# A two-helix minibinder against a Sel1 repeat protein from Acidithiobacillus

The binder covered a largely helical surface of a Sel1 domain repeat-containing protein from Acidithiobacillus. Aromatic and aliphatic side chains ran across this surface, with acidic loop residues toward one end and a lysine toward the other. The structures and effects described here were computed, and remain unverified by measurement.

Target sequence: MPSKASPEQYLISTQTAALLTGKSVRTLQRWAEEGNIRGLEKAGERRGAGGVKLLIELPSLIPHLSIALDGGRMATIVAADGGAADALREVGLYFLAEDQAATALLWLEAAAAKGDSDAMDWLSCCYFMGIGVSSNPALGLKWLGEAAARGHALALQKIAAL

Starting binder, 78 residues: MSKKEKVETLMKLLEIDKEYFDEWFEVKKKRLEKRLEEAEEGEKEEIKERLKRLEKFHEDYDEIYEKNMKKLEEEKEE

The two are predicted to dock like this:
Amino acid sequence: MPSKASPEQYLISTQTAALLTGKSVRTLQRWAEEGNIRGLEKAGERRGAGGVKLLIELPSLIPHLSIALDGGRMATIVAADGGAADALREVGLYFLAEDQAATALLWLEAAAAKGDSDAMDWLSCCYFMGIGVSSNPALGLKWLGEAAARGHALALQKIAAL
Amino acid sequence: MSKKEKVETLMKLLEIDKEYFDEWFEVKKKRLEKRLEEAEEGEKEEIKERLKRLEKFHEDYDEIYEKNMKKLEEEKEE
Repeated sequence: MPSKASPEQYLISTQTAALLTGKSVRTLQRWAEEGNIRGLEKAGERRGAGGVKLLIELPSLIPHLSIALDGGRMATIVAADGGAADALREVGLYFLAEDQAATALLWLEAAAAKGDSDAMDWLSCCYFMGIGVSSNPALGLKWLGEAAARGHALALQKIAAL
Repeated sequence: MSKKEKVETLMKLLEIDKEYFDEWFEVKKKRLEKRLEEAEEGEKEEIKERLKRLEKFHEDYDEIYEKNMKKLEEEKEE
């Protein structure tokens, strides 16, 4: 039996768990209730339906993931759960490198929404080529321009080469 | 900008993207190969599977690239 990981070290939101697994938040909640994954209930800042926030122990998700995890990837996923734009992009690249391009796009879009210009450049490539999505040159140009507007060096080189 | 010029522009972008993707792929492959050399026996099978998936993605990317370039070449000639 492998040694226990510290629960606080690898806790993520149900939203991040949903994005990792491709399942709904409701499905993640049901899995936790049924004991298929491990969750920790904590008092949340928002008051409302219960005032309790469910956090998921990331190692318990491993059987449900289409990508491999190691300690470095798990640390990056925790940082992405915290909203770090570069971490969101890196998780997207994990999915891309594991031939899961459709899921990769969701992560890259989240990173771009946080201003990560590297993610914008990756999105432009995916839309030009039709990787994980139907080819859409208009969206490819939009994301290329967004990356260039933020000073992304490769995006600027691509525009200059046109 | 004419329709032909727009198609030629997109083809140039795809060529640039392919160069940078191939470089990214090689960096990821070399990193995984180094991890495979350093891994304990129980970890090696998972790393080999990651390499297989990375290679498959590269093959799928090449097919998508060739298909796109062929379609654009035909559109350029119209």

Each mutant was made from, and compared with, the best design so far, called the incumbent. Changed residues belonged to the binder, and their contact partners to the target.

## Leu13 to Arg, Arg50 to Tyr

Leu13, in helix 1, lay against target Phe128 and Leu162; Arg50, in helix 2, formed salt bridges with Asp70 and Glu98. The prediction was a setback, and the starting design stayed. No reliable pose emerged, though a charge among nonpolar groups or the loss of salt bridges could have been responsible.

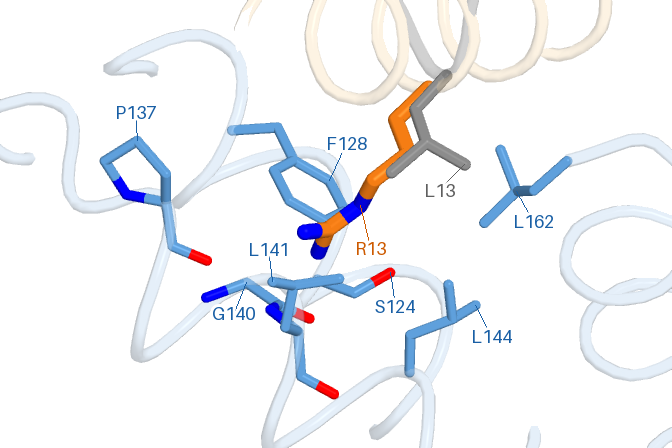
Leu13 to Arg laid onto the earlier pose near target Phe128 and Leu162, with the old side chain gray, the new orange and target residues blue. Here and below, any dashes link polar atoms that lie close in one sampled model; a bond that most other predictions lack is treated as absent in the text.

## Leu13 to Ile, Asp60 to Lys

Leu13 touched Phe128 and Leu162, while Asp60, in helix 2, sat near the like charge of target Asp99. The mutant was predicted to bind more readily and became the incumbent. Ile13 met Phe128 and Lys158, and Lys60 paired with Asp99. Turning repulsion into attraction probably helped, although the changes were not separated.

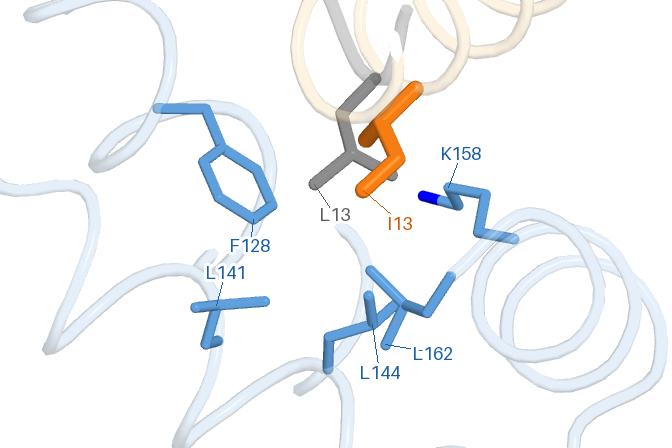
Leu13 to Ile, with target Phe128, Lys158 and Leu162.

## Glu46 to Lys, Asn68 to Asp

In helix 2, Glu46 grazed target Ala68, and Asn68 hydrogen-bonded to the backbone of Met129. The computed verdict was reduced binding, so the incumbent stood. Lys46 found no lasting partner, and Asp68 only brushed Phe128 and Met129, perhaps because a carboxylate cannot donate a hydrogen bond as an amide can.

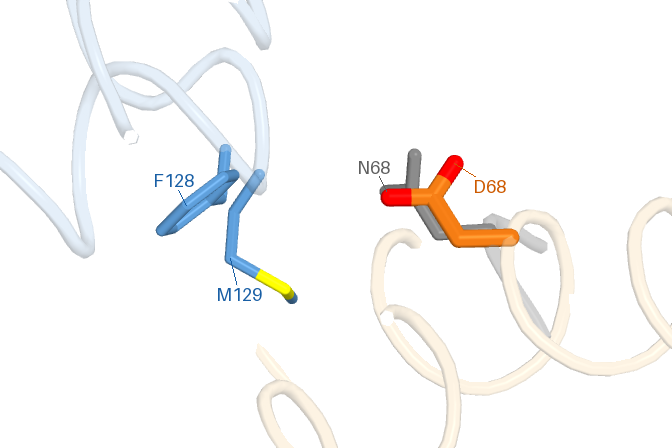
Asn68 to Asp, with target Phe128 and Met129.

## Phe21 to Leu, Phe57 to Tyr

Phe21, in helix 1, rested on target Trp122 and Cys125; Phe57, in helix 2, on Leu96 and Asp99. The modelled complex appeared more stable, and both changes were kept. Leu21 retained Trp122, Tyr57 lay along Glu98 and Asp99, and binder Tyr61 gained a hydrogen bond to the Leu96 backbone. Tyrosine's polar tip may have suited the acidic edge.

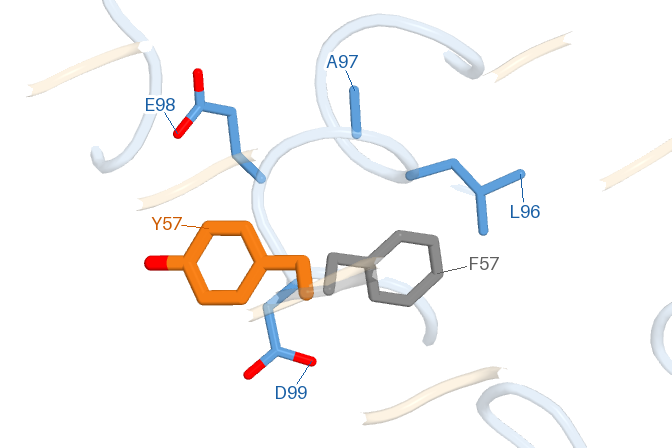
Phe57 to Tyr, with target Leu96, Glu98 and Asp99.

## Arg53 to His, Tyr65 to Arg

In helix 2, Arg53 paired with target Glu98 and Tyr65 leaned on Met129. The model indicated a large setback, and the mutant was dropped. His53 lost the salt bridge; Arg65 still reached Met129, but binder Ile64 no longer did. Poorer nonpolar cover of the methionine may have contributed.

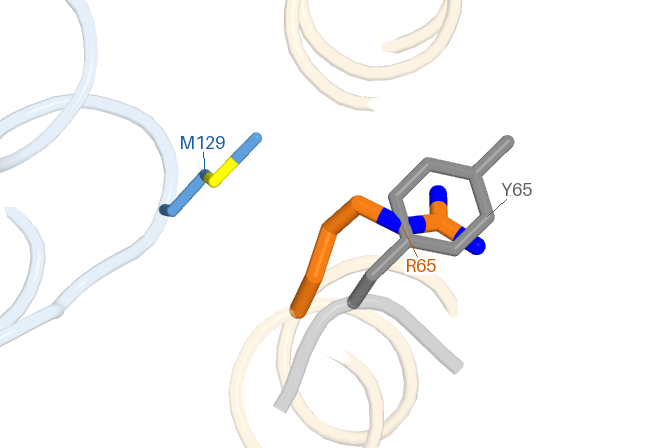
Tyr65 to Arg, with target Met129.

## Trp24 to Gln, Asn68 to His

Trp24, in helix 1, nestled among target Leu93, Leu96, Ala97 and Trp122; Asn68 bonded to the Met129 backbone. This mutant was expected to bind far less readily and was discarded. Its pose was uncertain, but a polar glutamine would plausibly fill that hydrophobic site poorly, and histidine might disturb the hydrogen bond.

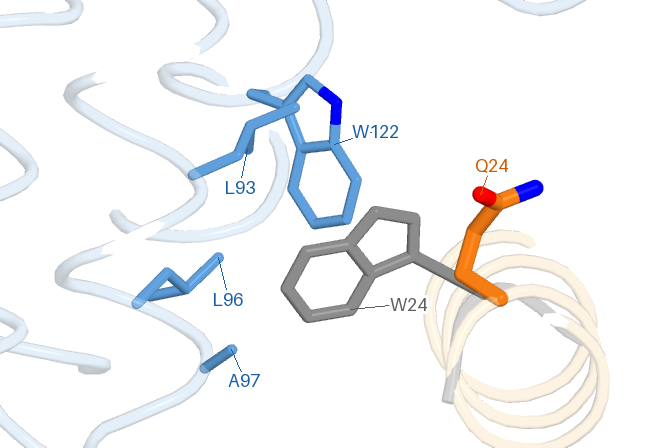
Trp24 to Gln laid onto the earlier pose, among target Leu93, Leu96, Ala97 and Trp122.

## Ile13 to Tyr, Tyr65 to Phe

Ile13 touched target Phe128, and Tyr65 touched Met129. The predicted verdict was sharply reduced binding, leaving the incumbent in place. No dependable pose was found. Crowding by Tyr13 seemed a likelier cause than removal of a hydroxyl at position 65.

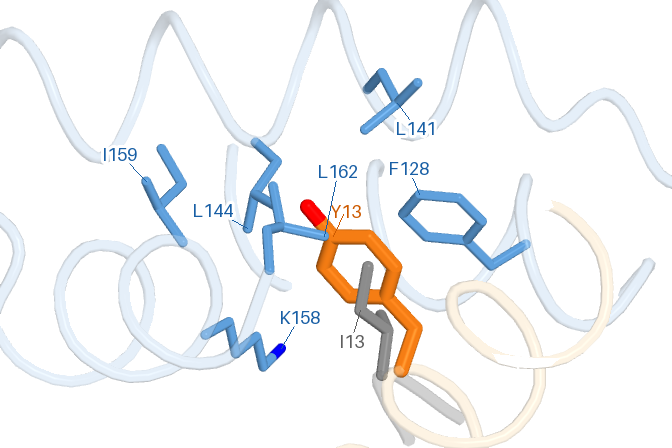
Ile13 to Tyr, with target Phe128, Leu144, Lys158 and Leu162.

## Thr9 to Ala, Tyr20 to His, Trp24 to Phe

Along helix 1, Thr9 touched target Leu162, Tyr20 touched Trp122 and Leu154, and Trp24 occupied the site beside Leu93. The computed complex appeared much more stable, and the mutant became the incumbent. All three smaller residues kept their partners, and binder Leu14 and Leu21 gained Met129 and Cys125, respectively. The helix may have seated better, even though binder Arg53 lost its salt bridge.

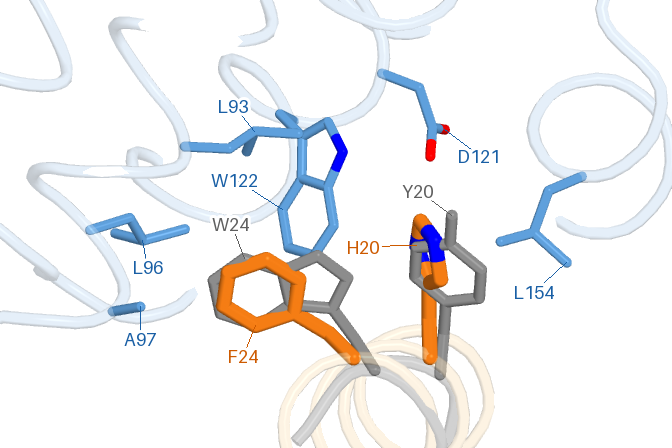
Trp24 to Phe and Tyr20 to His, with target Leu93, Leu96, Trp122 and Leu154.

## Ile13 to Val, Asp17 to Leu

Ile13 contacted target Phe128, Lys158 and Leu162. One turn along, Asp17 formed a salt bridge with Lys158, while lying near Asp121. The prediction was a severe setback, and neither change survived. Val13 kept the same partners and Leu17 added nonpolar contacts, which apparently could not offset the lost salt bridge or valine's smaller volume.

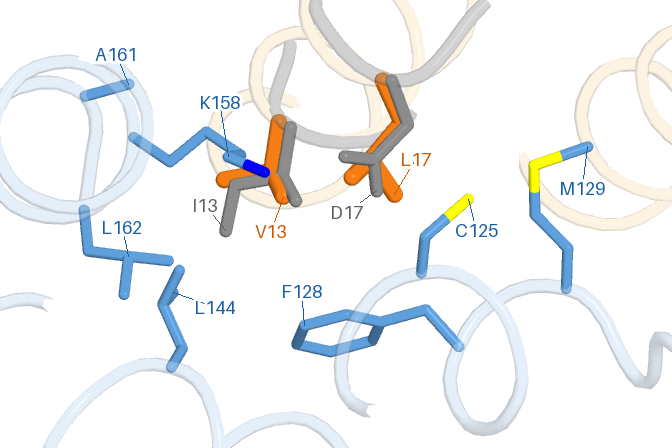
Asp17 to Leu and Ile13 to Val, with target Cys125, Phe128 and Lys158.

## Arg35 to Lys, Lys56 to Arg

Arg35, in helix 1, paired with target Asp70; Lys56, in helix 2, had no regular partner. The mutant was predicted to bind about as before and was not adopted. Lys35 preserved the salt bridge and Arg56 stayed free, suggesting that either positive side chain served.

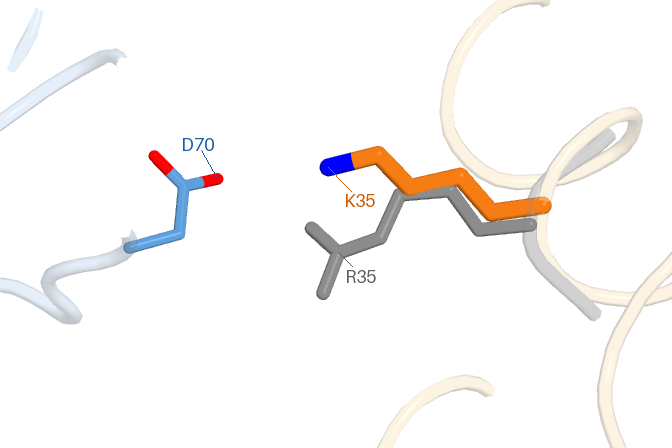
Arg35 to Lys, with target Asp70.

## Ala9 to Leu, Ile16 to Glu, Tyr61 to Met

In helix 1, Ala9 touched target Leu162, and Ile16 touched Gln157 and Lys158. Tyr61, in helix 2, bonded to the Leu96 backbone and rested on Ile131. The modelled verdict was greatly reduced binding; the incumbent remained. Leu9 kept Leu162, Glu16 touched only Lys158 without a salt bridge, and Met61 kept Ile131 but lost the hydrogen bond. That loss was one plausible cause among the three changes.

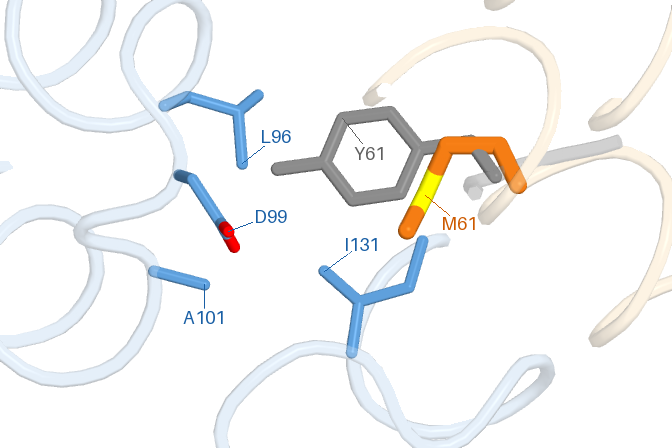
Tyr61 to Met, with target Leu96 and Ile131.

## Val7 to Ile, Lys12 to Glu, Tyr65 to Phe

In helix 1, Val7 made no lasting contact and Lys12 touched target Ala161; Tyr65 lay on Met129. The predicted complex appeared about as stable as the incumbent, which was retained. These contacts were unchanged. The hydroxyl at position 65 thus seemed dispensable, pointing to Tyr13 as the earlier difficulty.

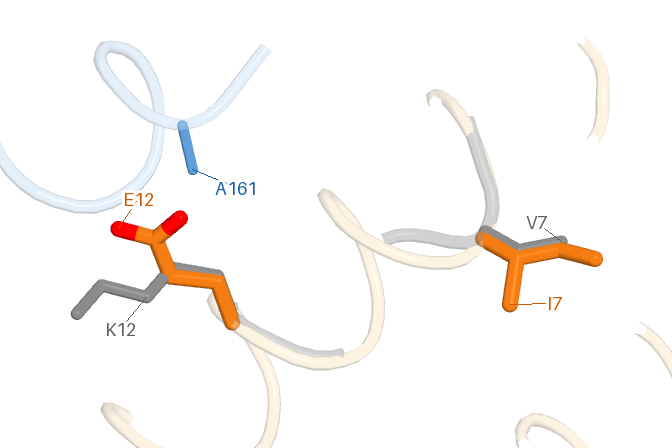
Lys12 to Glu and Val7 to Ile, with target Ala161.

## Lys30 to Gly, Tyr57 to Phe, Ile64 to Asn

Lys30, in helix 1, had no steady partner. Tyr57 lay along target Glu98 and Asp99, and Ile64, in helix 2, covered Met129 and Ile131. The calculation indicated a setback, and the mutant was set aside. Phe57 touched Leu96 and Asp99, while Asn64 traded its packing for a hydrogen bond to the Gly130 backbone. New salt bridges from binder Arg50 and Arg53 to Glu98 apparently did not compensate. Gly30 may also have loosened the helix.

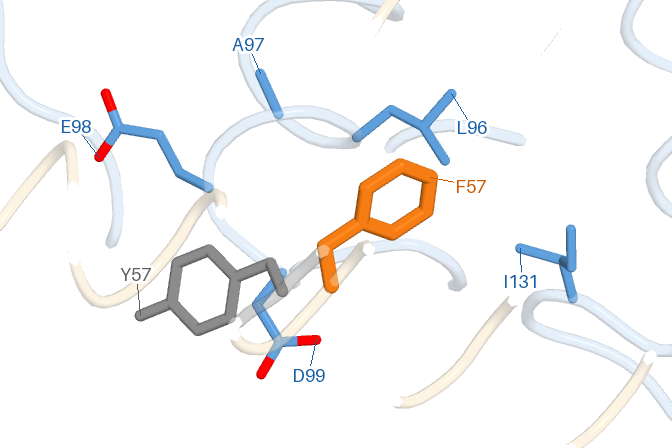
Tyr57 to Phe, with target Leu96, Glu98 and Asp99.

## Tyr57 to Phe, Ile64 to Asn

The same two helix 2 residues, beside target Asp99 and Met129, were changed with Lys30 intact. This mutant was predicted to bind less readily and was not kept, so the glycine was unnecessary for a decline. Phe57 retained Glu98 and Asp99, whereas Asn64 again exchanged nonpolar packing for the Gly130 bond, making it the likelier cause.

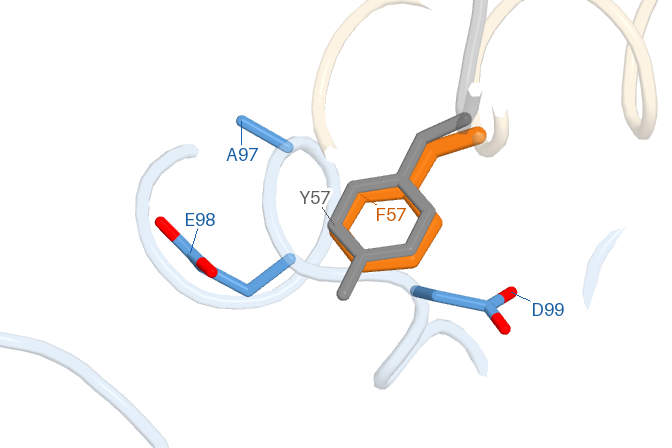
Tyr57 to Phe, with target Ala97, Glu98 and Asp99.

## Leu14 to Asp, Phe24 to Tyr

Leu14, in helix 1, lay against target Phe128 and Met129, and Phe24 filled the site between Leu93 and Trp122. The computed verdict was reduced binding, and the incumbent held. Asp14 scarcely reached its partners; Tyr24 bonded to the Leu93 backbone but lost Leu96. Both changes brought polar groups to places that probably preferred hydrocarbon.

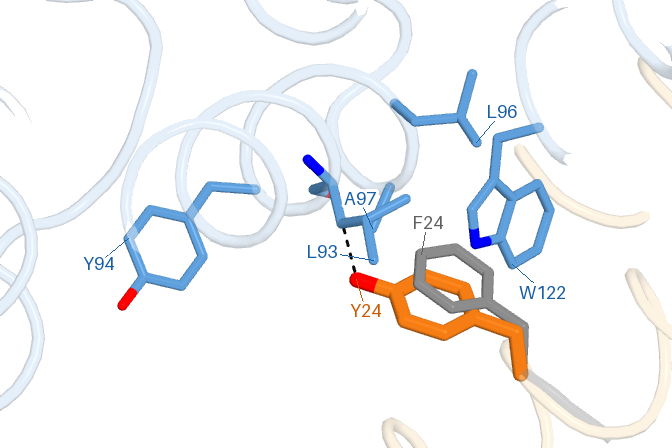
Phe24 to Tyr, with target Leu93, Leu96, Ala97 and Trp122.

## Ala9 to Val, Leu14 to Ala

Ala9 touched target Leu162, and Leu14 spanned Phe128 and Met129. The modelled complex appeared less stable, and the changes were dropped. Val9 kept its contact, but Ala14 only grazed Met129. As with aspartate, position 14 seemed to miss leucine's nonpolar reach, though extra bulk at position 9 could also have mattered.

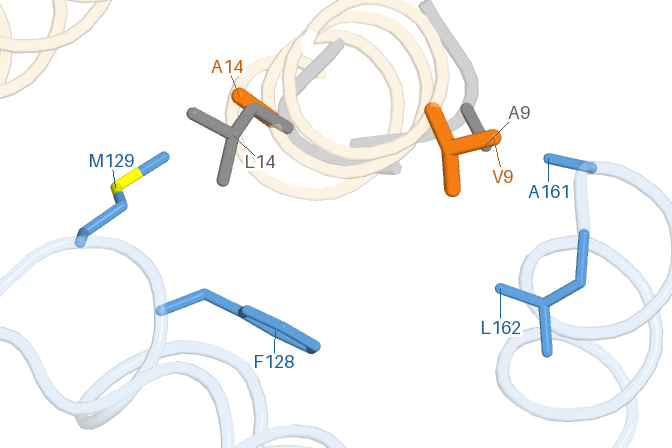
Ala9 to Val and Leu14 to Ala, with target Phe128, Met129 and Leu162.

## Leu10 to Phe, Lys18 to Arg

In helix 1, Leu10 rested on target Phe128 and Lys18 brushed Met129. The prediction was neutral, and the incumbent stayed. Both replacements kept these contacts, suggesting that position 10 had room for a ring.

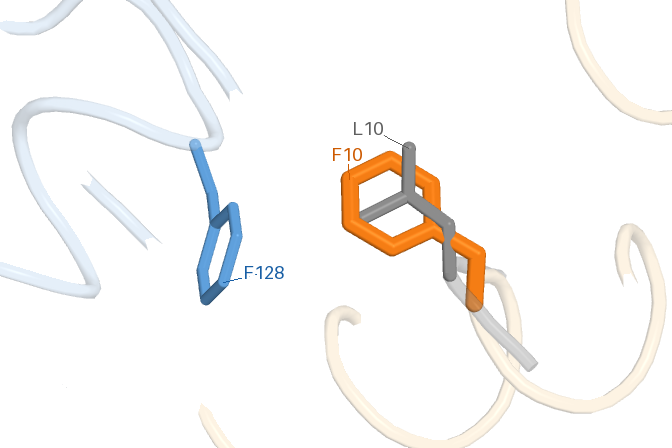
Leu10 to Phe, with target Phe128.

## The resulting design

The best design carried Ala9, Ile13, His20, Leu21, Phe24, Tyr57 and Lys60. It was predicted to be far better than the start, with a confidently modelled interface.

Final sequence: MSKKEKVEALMKILEIDKEHLDEFFEVKKKRLEKRLEEAEEGEKEEIKERLKRLEKYHEKYDEIYEKNMKKLEEEKEE

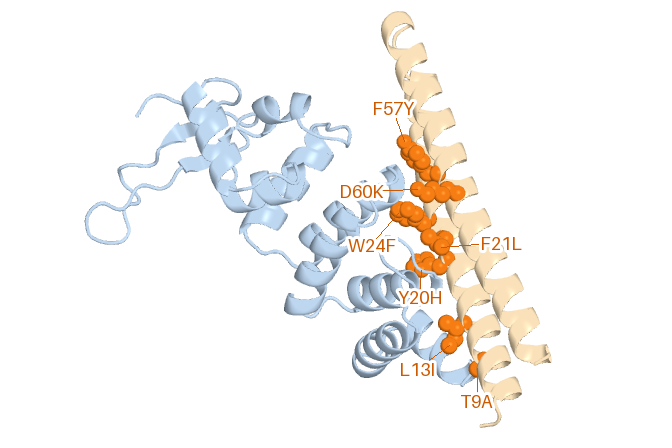
The final complex, with the target pale blue, the binder pale orange and the changed side chains as orange spheres.

## What the target wanted

The predictions favored a closely fitted nonpolar face on helix 1, although the changes came in groups and individual contributions remained inferences. Binder Ile13 and Leu14 supplied medium aliphatic side chains against target Phe128, while Phe24 filled the site formed by Leu93, Leu96, Ala97 and Trp122. Compact Ala9, His20 and Leu21 accompanied them. On helix 2, the favored residues were Tyr57 at the acidic edge, and nonpolar Ile64 and an aromatic residue 65 over target Met129.

Around this core, the models favored binder Asp17 opposite target Lys158, Lys60 opposite Asp99, and either arginine or lysine at 35 opposite Asp70. Binder Tyr61 and Asn68 provided hydrogen bonds to the target backbone. The predictions argued against charge or a large ring at 13, polar groups at 24 or 64, shortening Leu14, and giving up the polar anchors at 17, 61 and 68.